Minibinder variants against a transposase IS200-like domain-containing protein

Target sequence: MEPGYYYHIYKDANGTENIFREDENYQFFPRQYARYLDEVVNTYAYCLIPNHFHLLVGVKEEEQLKSTFPKFGTLEKLISKQFANFFSSYTQSFNKVYDRRGSLFVKNFKRTPILDERQWQETFLYIHLNPVKHGFVKDHQDWKWSSWHAYQSLNRPLNLNRAYFNNFFDGWEHVRNIIEVKKEWLMNKNLE

Starting binder sequence: MKEFKKYLNRKELKKMTKAEAKAKMSKIGEEFIEEQVRKGLAKNEKRLRREVASLIFFILFDLF

Here is the predicted structure of the unmutated complex.
Amino acid sequence: MEPGYYYHIYKDANGTENIFREDENYQFFPRQYARYLDEVVNTYAYCLIPNHFHLLVGVKEEEQLKSTFPKFGTLEKLISKQFANFFSSYTQSFNKVYDRRGSLFVKNFKRTPILDERQWQETFLYIHLNPVKHGFVKDHQDWKWSSWHAYQSLNRPLNLNRAYFNNFFDGWEHVRNIIEVKKEWLMNKNLE
Amino acid sequence: MKEFKKYLNRKELKKMTKAEAKAKMSKIGEEFIEEQVRKGLAKNEKRLRREVASLIFFILFDLF
């Protein structure tokens, strides 16, 4: 992952073990995330579901990272290390609480570069529709563990950065209109 | 946009490669846009093109 670039971060779709078992896990993950990653990335969207997560992030600019971590050699290695430390911290706490052993996060969690404005927009929408895609809810507005409601409120889980939204969309009404046809596509499980 | 979806078949698209599915949906999308303009149903052709492209991109996310 490189400074100044945007990424879609998600667990591999083949991961089957729940990483969120209780409401407290959904609250703990964002706190630990902010502890390790708040100085490394800006977070623009998230969705937490029982067996995986999705994030839309922008890695902070090189100047910001050097200011915060002036003695670190390679910024790419710094970024990777901070993500690894976050996942290790969450896993250690989770394992202690549930008397469990081993890794929660497969080594192959995905880090897809966002290459243009359209990809950013579609990734934003896809993250918020993820609970619908996986059948947890019929309406994305009924899932409380995503950034959808955080854009409407003063609360900012994962230190959500809402400032870039207007660079990619023409207000929240624009998002409401374009997400509905995509939701309908996901709900249409071609039974033909 | 509901009308555009009627020309798409999820089962058929899943059997293709990502590149084949993108090409097929793009062709269907162009034909749909031309039809809407010809019938006078498109208030803004530029907006219609963006909406069709957006849905195609999203379907590729979903299927591949």

The target is a transposase IS200-like domain-containing protein from Bacteroidota, possibly a single domain of it. The site is mostly helical and spans target residues R118 to K133 and E180 to E192, mixing nonpolar side chains such as Y126, V181 and W185 with charged ones. The 64-residue binder lays its fourth helix across this surface, with further contacts from helices 1 and 2 and the loop between them.

Every structure and every effect on binding described here is computed, not measured. Each candidate is made from, and compared with, the working design, meaning the best-ranked sequence so far.

The first candidate carries K5L in helix 1, replacing a lysine that forms a salt bridge with target E184. It ranks far better and becomes the working design. The leucine rests against target V181, E184, W185 and L191, and covering this largely nonpolar patch is probably worth more than the ion pair.

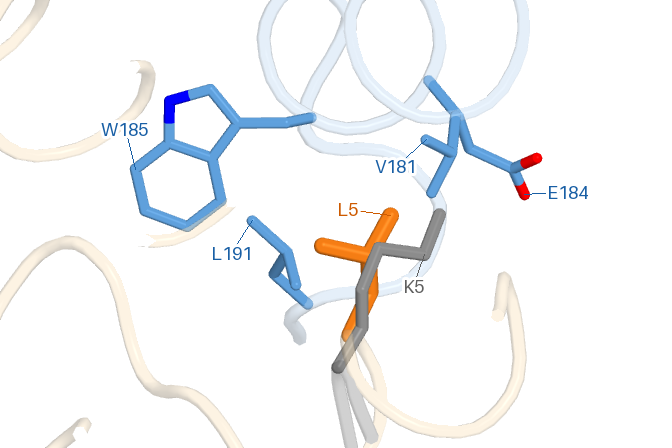
K5L beside target V181, E184, W185 and L191, with the old side chain gray, the new one orange and target residues blue. The close-ups each come from a single predicted structure, whose polar contacts are dashed; the text goes by what most predictions agree on, which may be fewer bonds.

L63K puts a charge in helix 4, where the leucine lies against target W185. The candidate comes out behind in the prediction, and leucine stays. Lysine still reaches the tryptophan, but its flexible, charged chain may fit there less well than a compact, branched one.

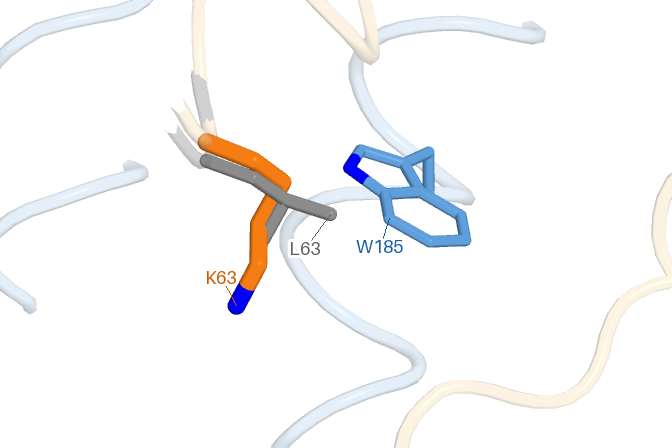
L63K next to target W185.

In helix 1, K2R replaces a lysine that only grazes target V181. The ranking is essentially unchanged, so the edit is not kept. Arginine leans on target E184 and forms a salt bridge with it, a pairing that may be too exposed to water to add much.

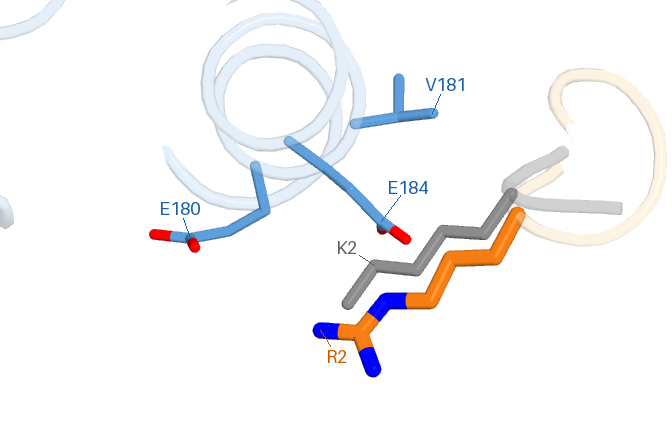
K2R with target E180, V181 and E184.

R50D/F58Q alters two positions in helix 4. Binder R50 has only marginal contact with target R118, while F58 sits among target Y126, L129, K182, W185 and L186. The result is a large predicted loss, and the pair is set aside. Binder D50 pairs with target R118 and touches H174, but Q58 retains only target K182, to which it hydrogen bonds. Binder R47 and E51 gain contacts toward target D170, H174 and I178, while binder L8 and F57 lose some, suggesting a shifted pose. Removal of the aromatic ring is a plausible cause, though this candidate cannot separate the edits.

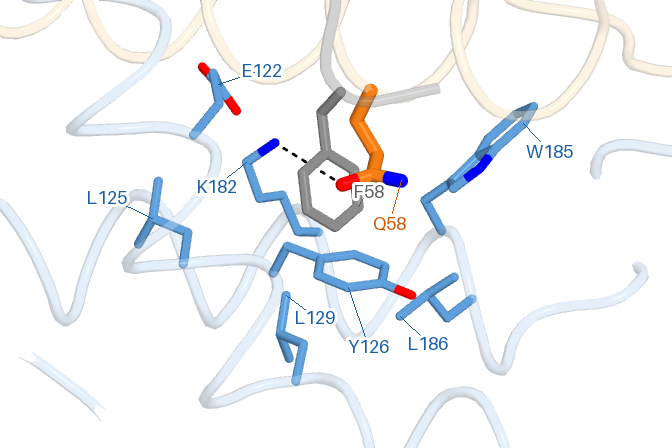
F58Q among target E122, L125, Y126, L129, K182, W185 and L186.

L13M lengthens a helix 2 side chain that scarcely reaches target W185. It ranks about level with the working design and is not adopted. Methionine makes fuller contact with the tryptophan, and binder R10 gains a hydrogen bond to the backbone of target N188, but neither appears to matter much.

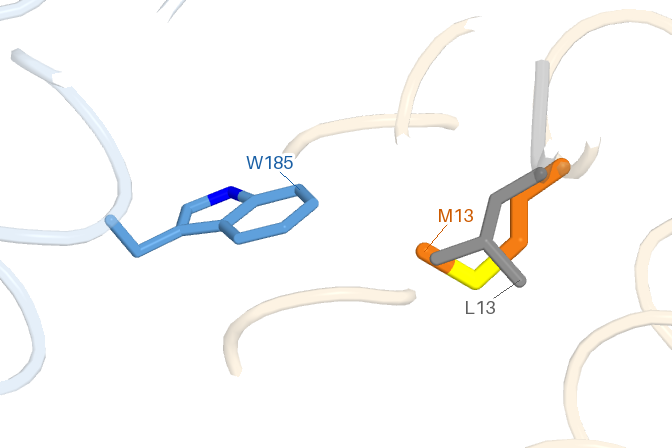
L13M near target W185.

Binder D62, in helix 4, holds target K133 through a salt bridge and a backbone hydrogen bond, and also hydrogen bonds to target W185 and touches L186. With D62H, the candidate falls far behind in the prediction, and aspartate is retained. No reliable bound arrangement emerges for the variant. A likely explanation is that the bulkier, mostly neutral histidine cannot replace a carboxylate serving both the lysine and the tryptophan.

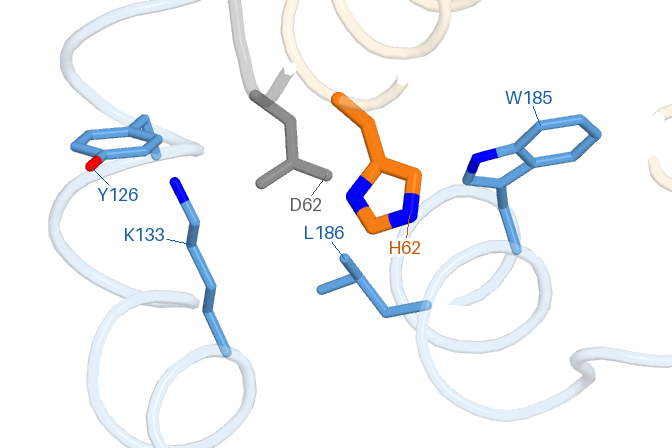
D62H with target Y126, K133, W185 and L186.

I59V trims one carbon from a helix 4 residue resting on target W185. There is no appreciable predicted gain or loss, and isoleucine remains. Valine keeps the same contact, so the extra carbon seems dispensable.

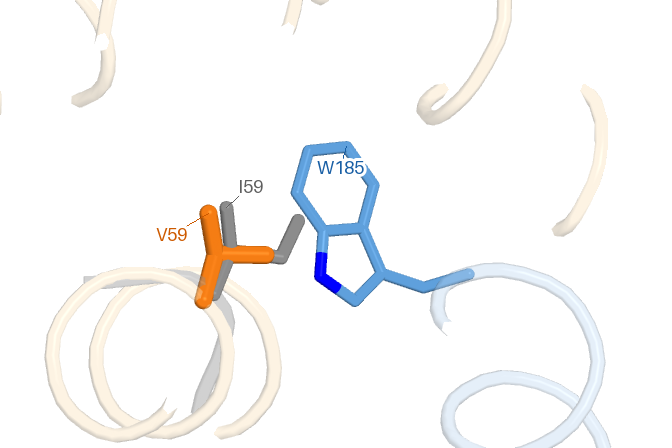
I59V beside target W185.

R10L, in helix 2, removes an arginine that lies against target W185 and hydrogen bonds to its backbone. The candidate ranks much the same and is not carried forward. Leucine touches target W185, K189 and E192, and binder D62 picks up a salt bridge with target K189. These contacts may offset the lost hydrogen bond.

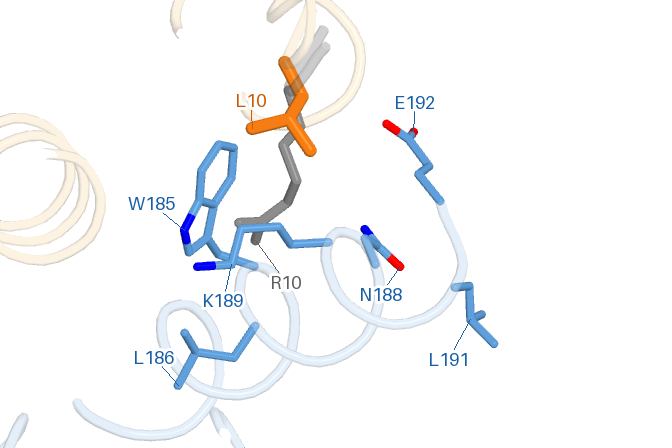
R10L with target W185, L186, N188, K189, L191 and E192.

L63W places a large aromatic side chain where leucine meets target W185. It ranks far worse and is dropped. The new ring still contacts that tryptophan, but binder D62 loses its hydrogen bond to it, which suggests that the added bulk disturbs the neighboring interaction.

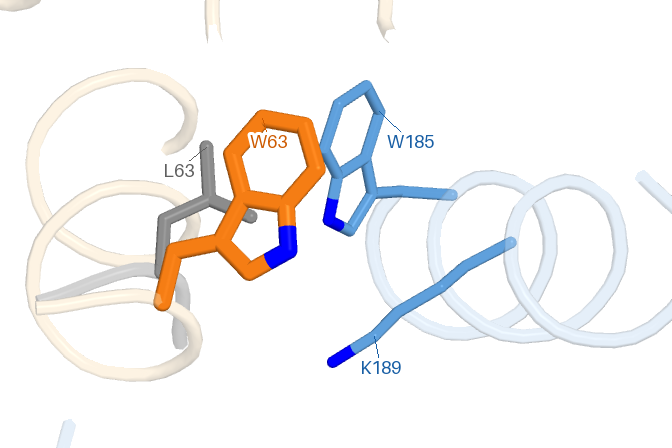
L63W alongside target W185 and K189.

K6Q neutralizes a helix 1 lysine that just brushes target L191. The prediction hardly moves, and the working design stands. Glutamine is equally peripheral, consistent with a position that contributes little to the interface.

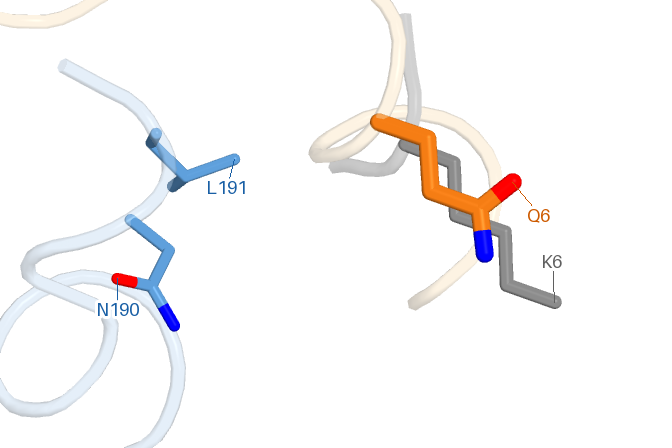
K6Q near target N190 and L191.

F58Q is next made alone, taking the binder's phenyl ring away from target Y126, L129, K182, W185 and L186. A large predicted loss follows, and phenylalanine stays. The variant cannot be placed on the target with any certainty. This edit is thus enough to account for the loss with R50D/F58Q, probably because a smaller, polar amide cannot fill the mostly hydrophobic pocket.

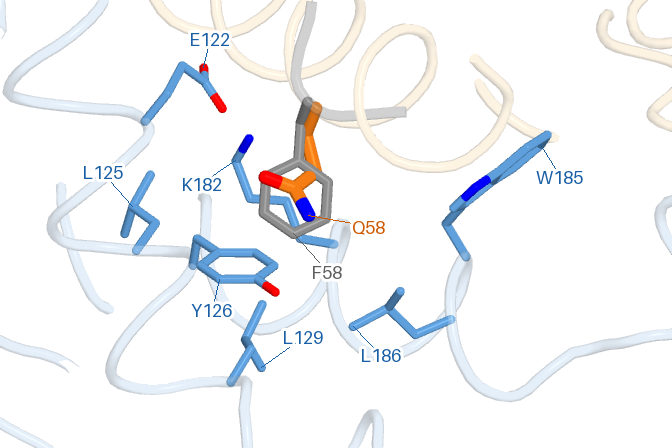
F58Q with target E122, L125, Y126, L129, K182, W185 and L186.

L5D exchanges the leucine on target V181, E184, W185 and L191 for a short, acidic residue. The candidate comes out far behind in the prediction and is discarded. Its bound position is too uncertain for contacts to be assigned. Aspartate would presumably leave the nonpolar patch uncovered and repel target E184, in keeping with the earlier preference for leucine over lysine.

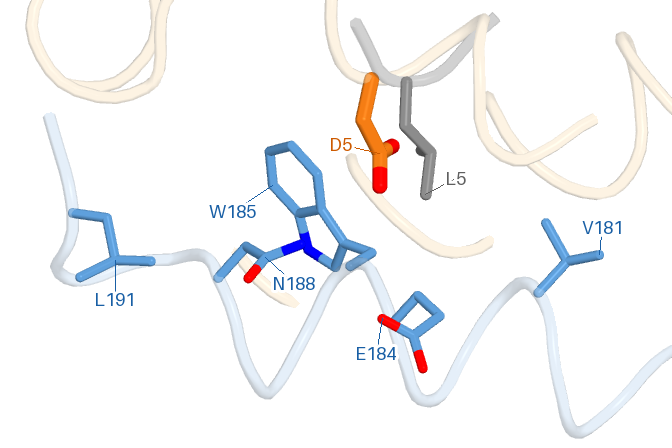
L5D among target V181, E184, W185, N188 and L191.

L63F substitutes a phenyl ring for the leucine beside target W185. It ranks worse, so leucine is again kept. Phenylalanine preserves the contact, as lysine and tryptophan do, and the contacts alone do not explain the loss. Together, these variants suggest that size and shape matter here beyond simple hydrophobicity.

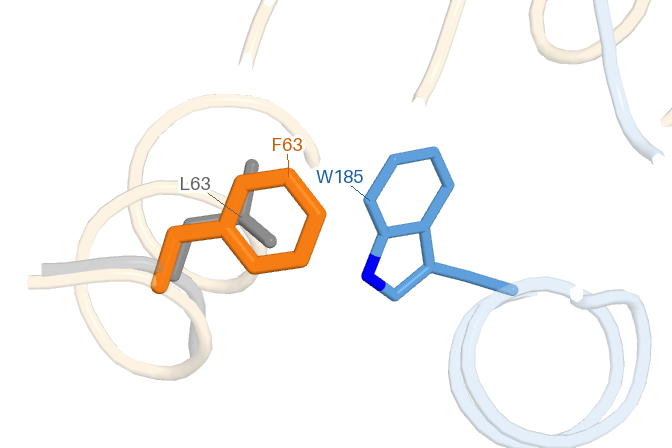
L63F next to target W185.

R50D on its own reverses the charge of a helix 4 residue at the fringe of target R118. This brings a predicted gain, and the edit joins K5L in the working design. Binder D50 forms a salt bridge and a backbone hydrogen bond with target R118. Turning neighboring like charges into a complementary pair is the probable benefit, one apparently masked when F58Q accompanies it.

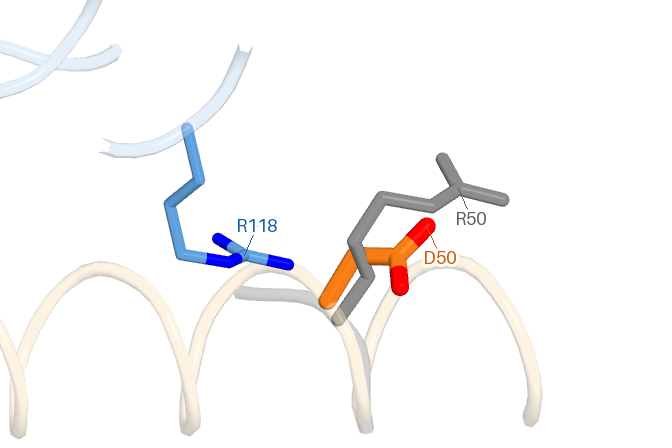
R50D beside target R118.

F61I replaces a helix 4 ring that, in the current working design, touches target H8, T123 and Y126. The candidate comes out ahead in the prediction and is carried forward. Isoleucine settles against target E122 and Y126. Binder F58 now reaches target L125 and binder D62 reaches target Y126, although D50 gives up its backbone hydrogen bond to target R118. The smaller side chain may let this part of the helix seat more closely.

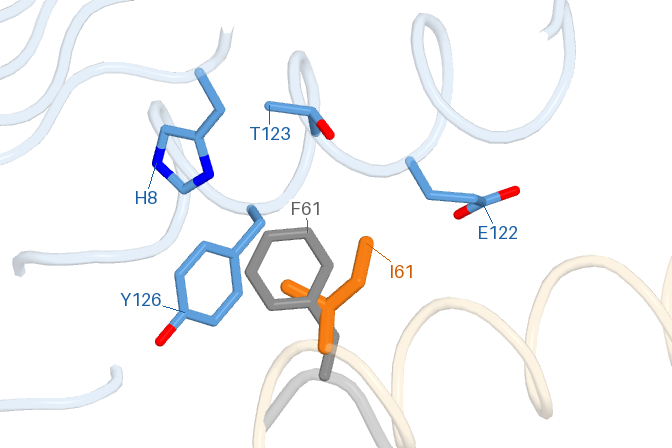
F61I with target H8, E122, T123 and Y126.

K2Y/F57T edits helices 1 and 4 together. At this stage binder K2 lies against target E184 in a salt bridge, and binder F57 covers target R118, Q119 and E122. The pair ranks better, and both edits enter the working design. Tyrosine rests on target V181 and E184, while threonine keeps R118 and E122. Elsewhere, binder R10 hydrogen bonds to the backbone of target N188, binder A53 and F58 gain target R118 and E122 respectively, and binder D62 loses touch with target L186. Tyrosine may extend the nonpolar cover near binder L5, and threonine may better suit its polar surroundings, but neither edit can be credited separately.

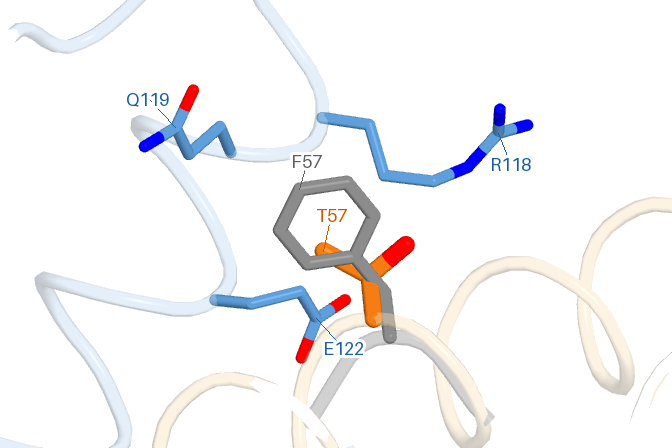
F57T beside target R118, Q119 and E122.

The best design overall is K2Y/K5L/R50D/F57T/F61I. It ranks far better than the starting binder, and its interface is predicted with confidence.

Final binder sequence: MYEFLKYLNRKELKKMTKAEAKAKMSKIGEEFIEEQVRKGLAKNEKRLRDEVASLITFILIDLF

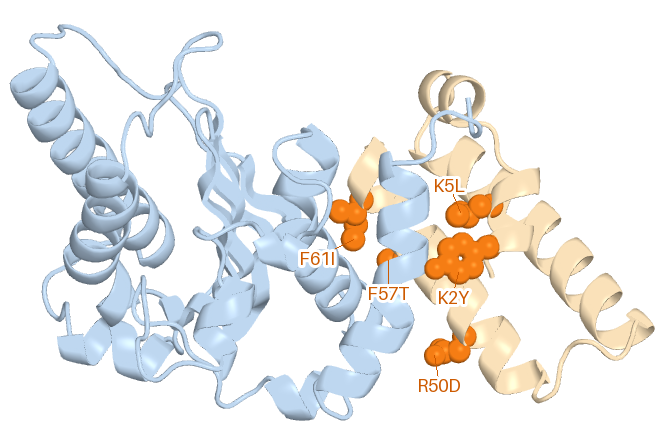
The final complex, with the target pale blue, the binder pale orange and side chains that differ from the start shown as orange spheres.

The predictions favor a binder built around F58 in the pocket between target Y126 and W185, a leucine at position 5 on the patch around target V181 and L191, and D62 linking target K133 and W185. Binder L8, R10, I59 and L63 also gather around that tryptophan, with leucine preferred among the residues tried at 63. An acidic residue at binder position 50 suits target R118, and isoleucine is favored over phenylalanine at 61. Binder Y2 and T57 are supported only as a pair, and binder S54, which hydrogen bonds to target E122 and K182, is untested.

The predictions disfavor a charge at binder position 5, glutamine at 58, histidine at 62, and lysine or aromatic rings at 63. They are largely indifferent to K2R, K6Q, R10L, L13M and I59V, so an added contact does not by itself imply stronger predicted binding.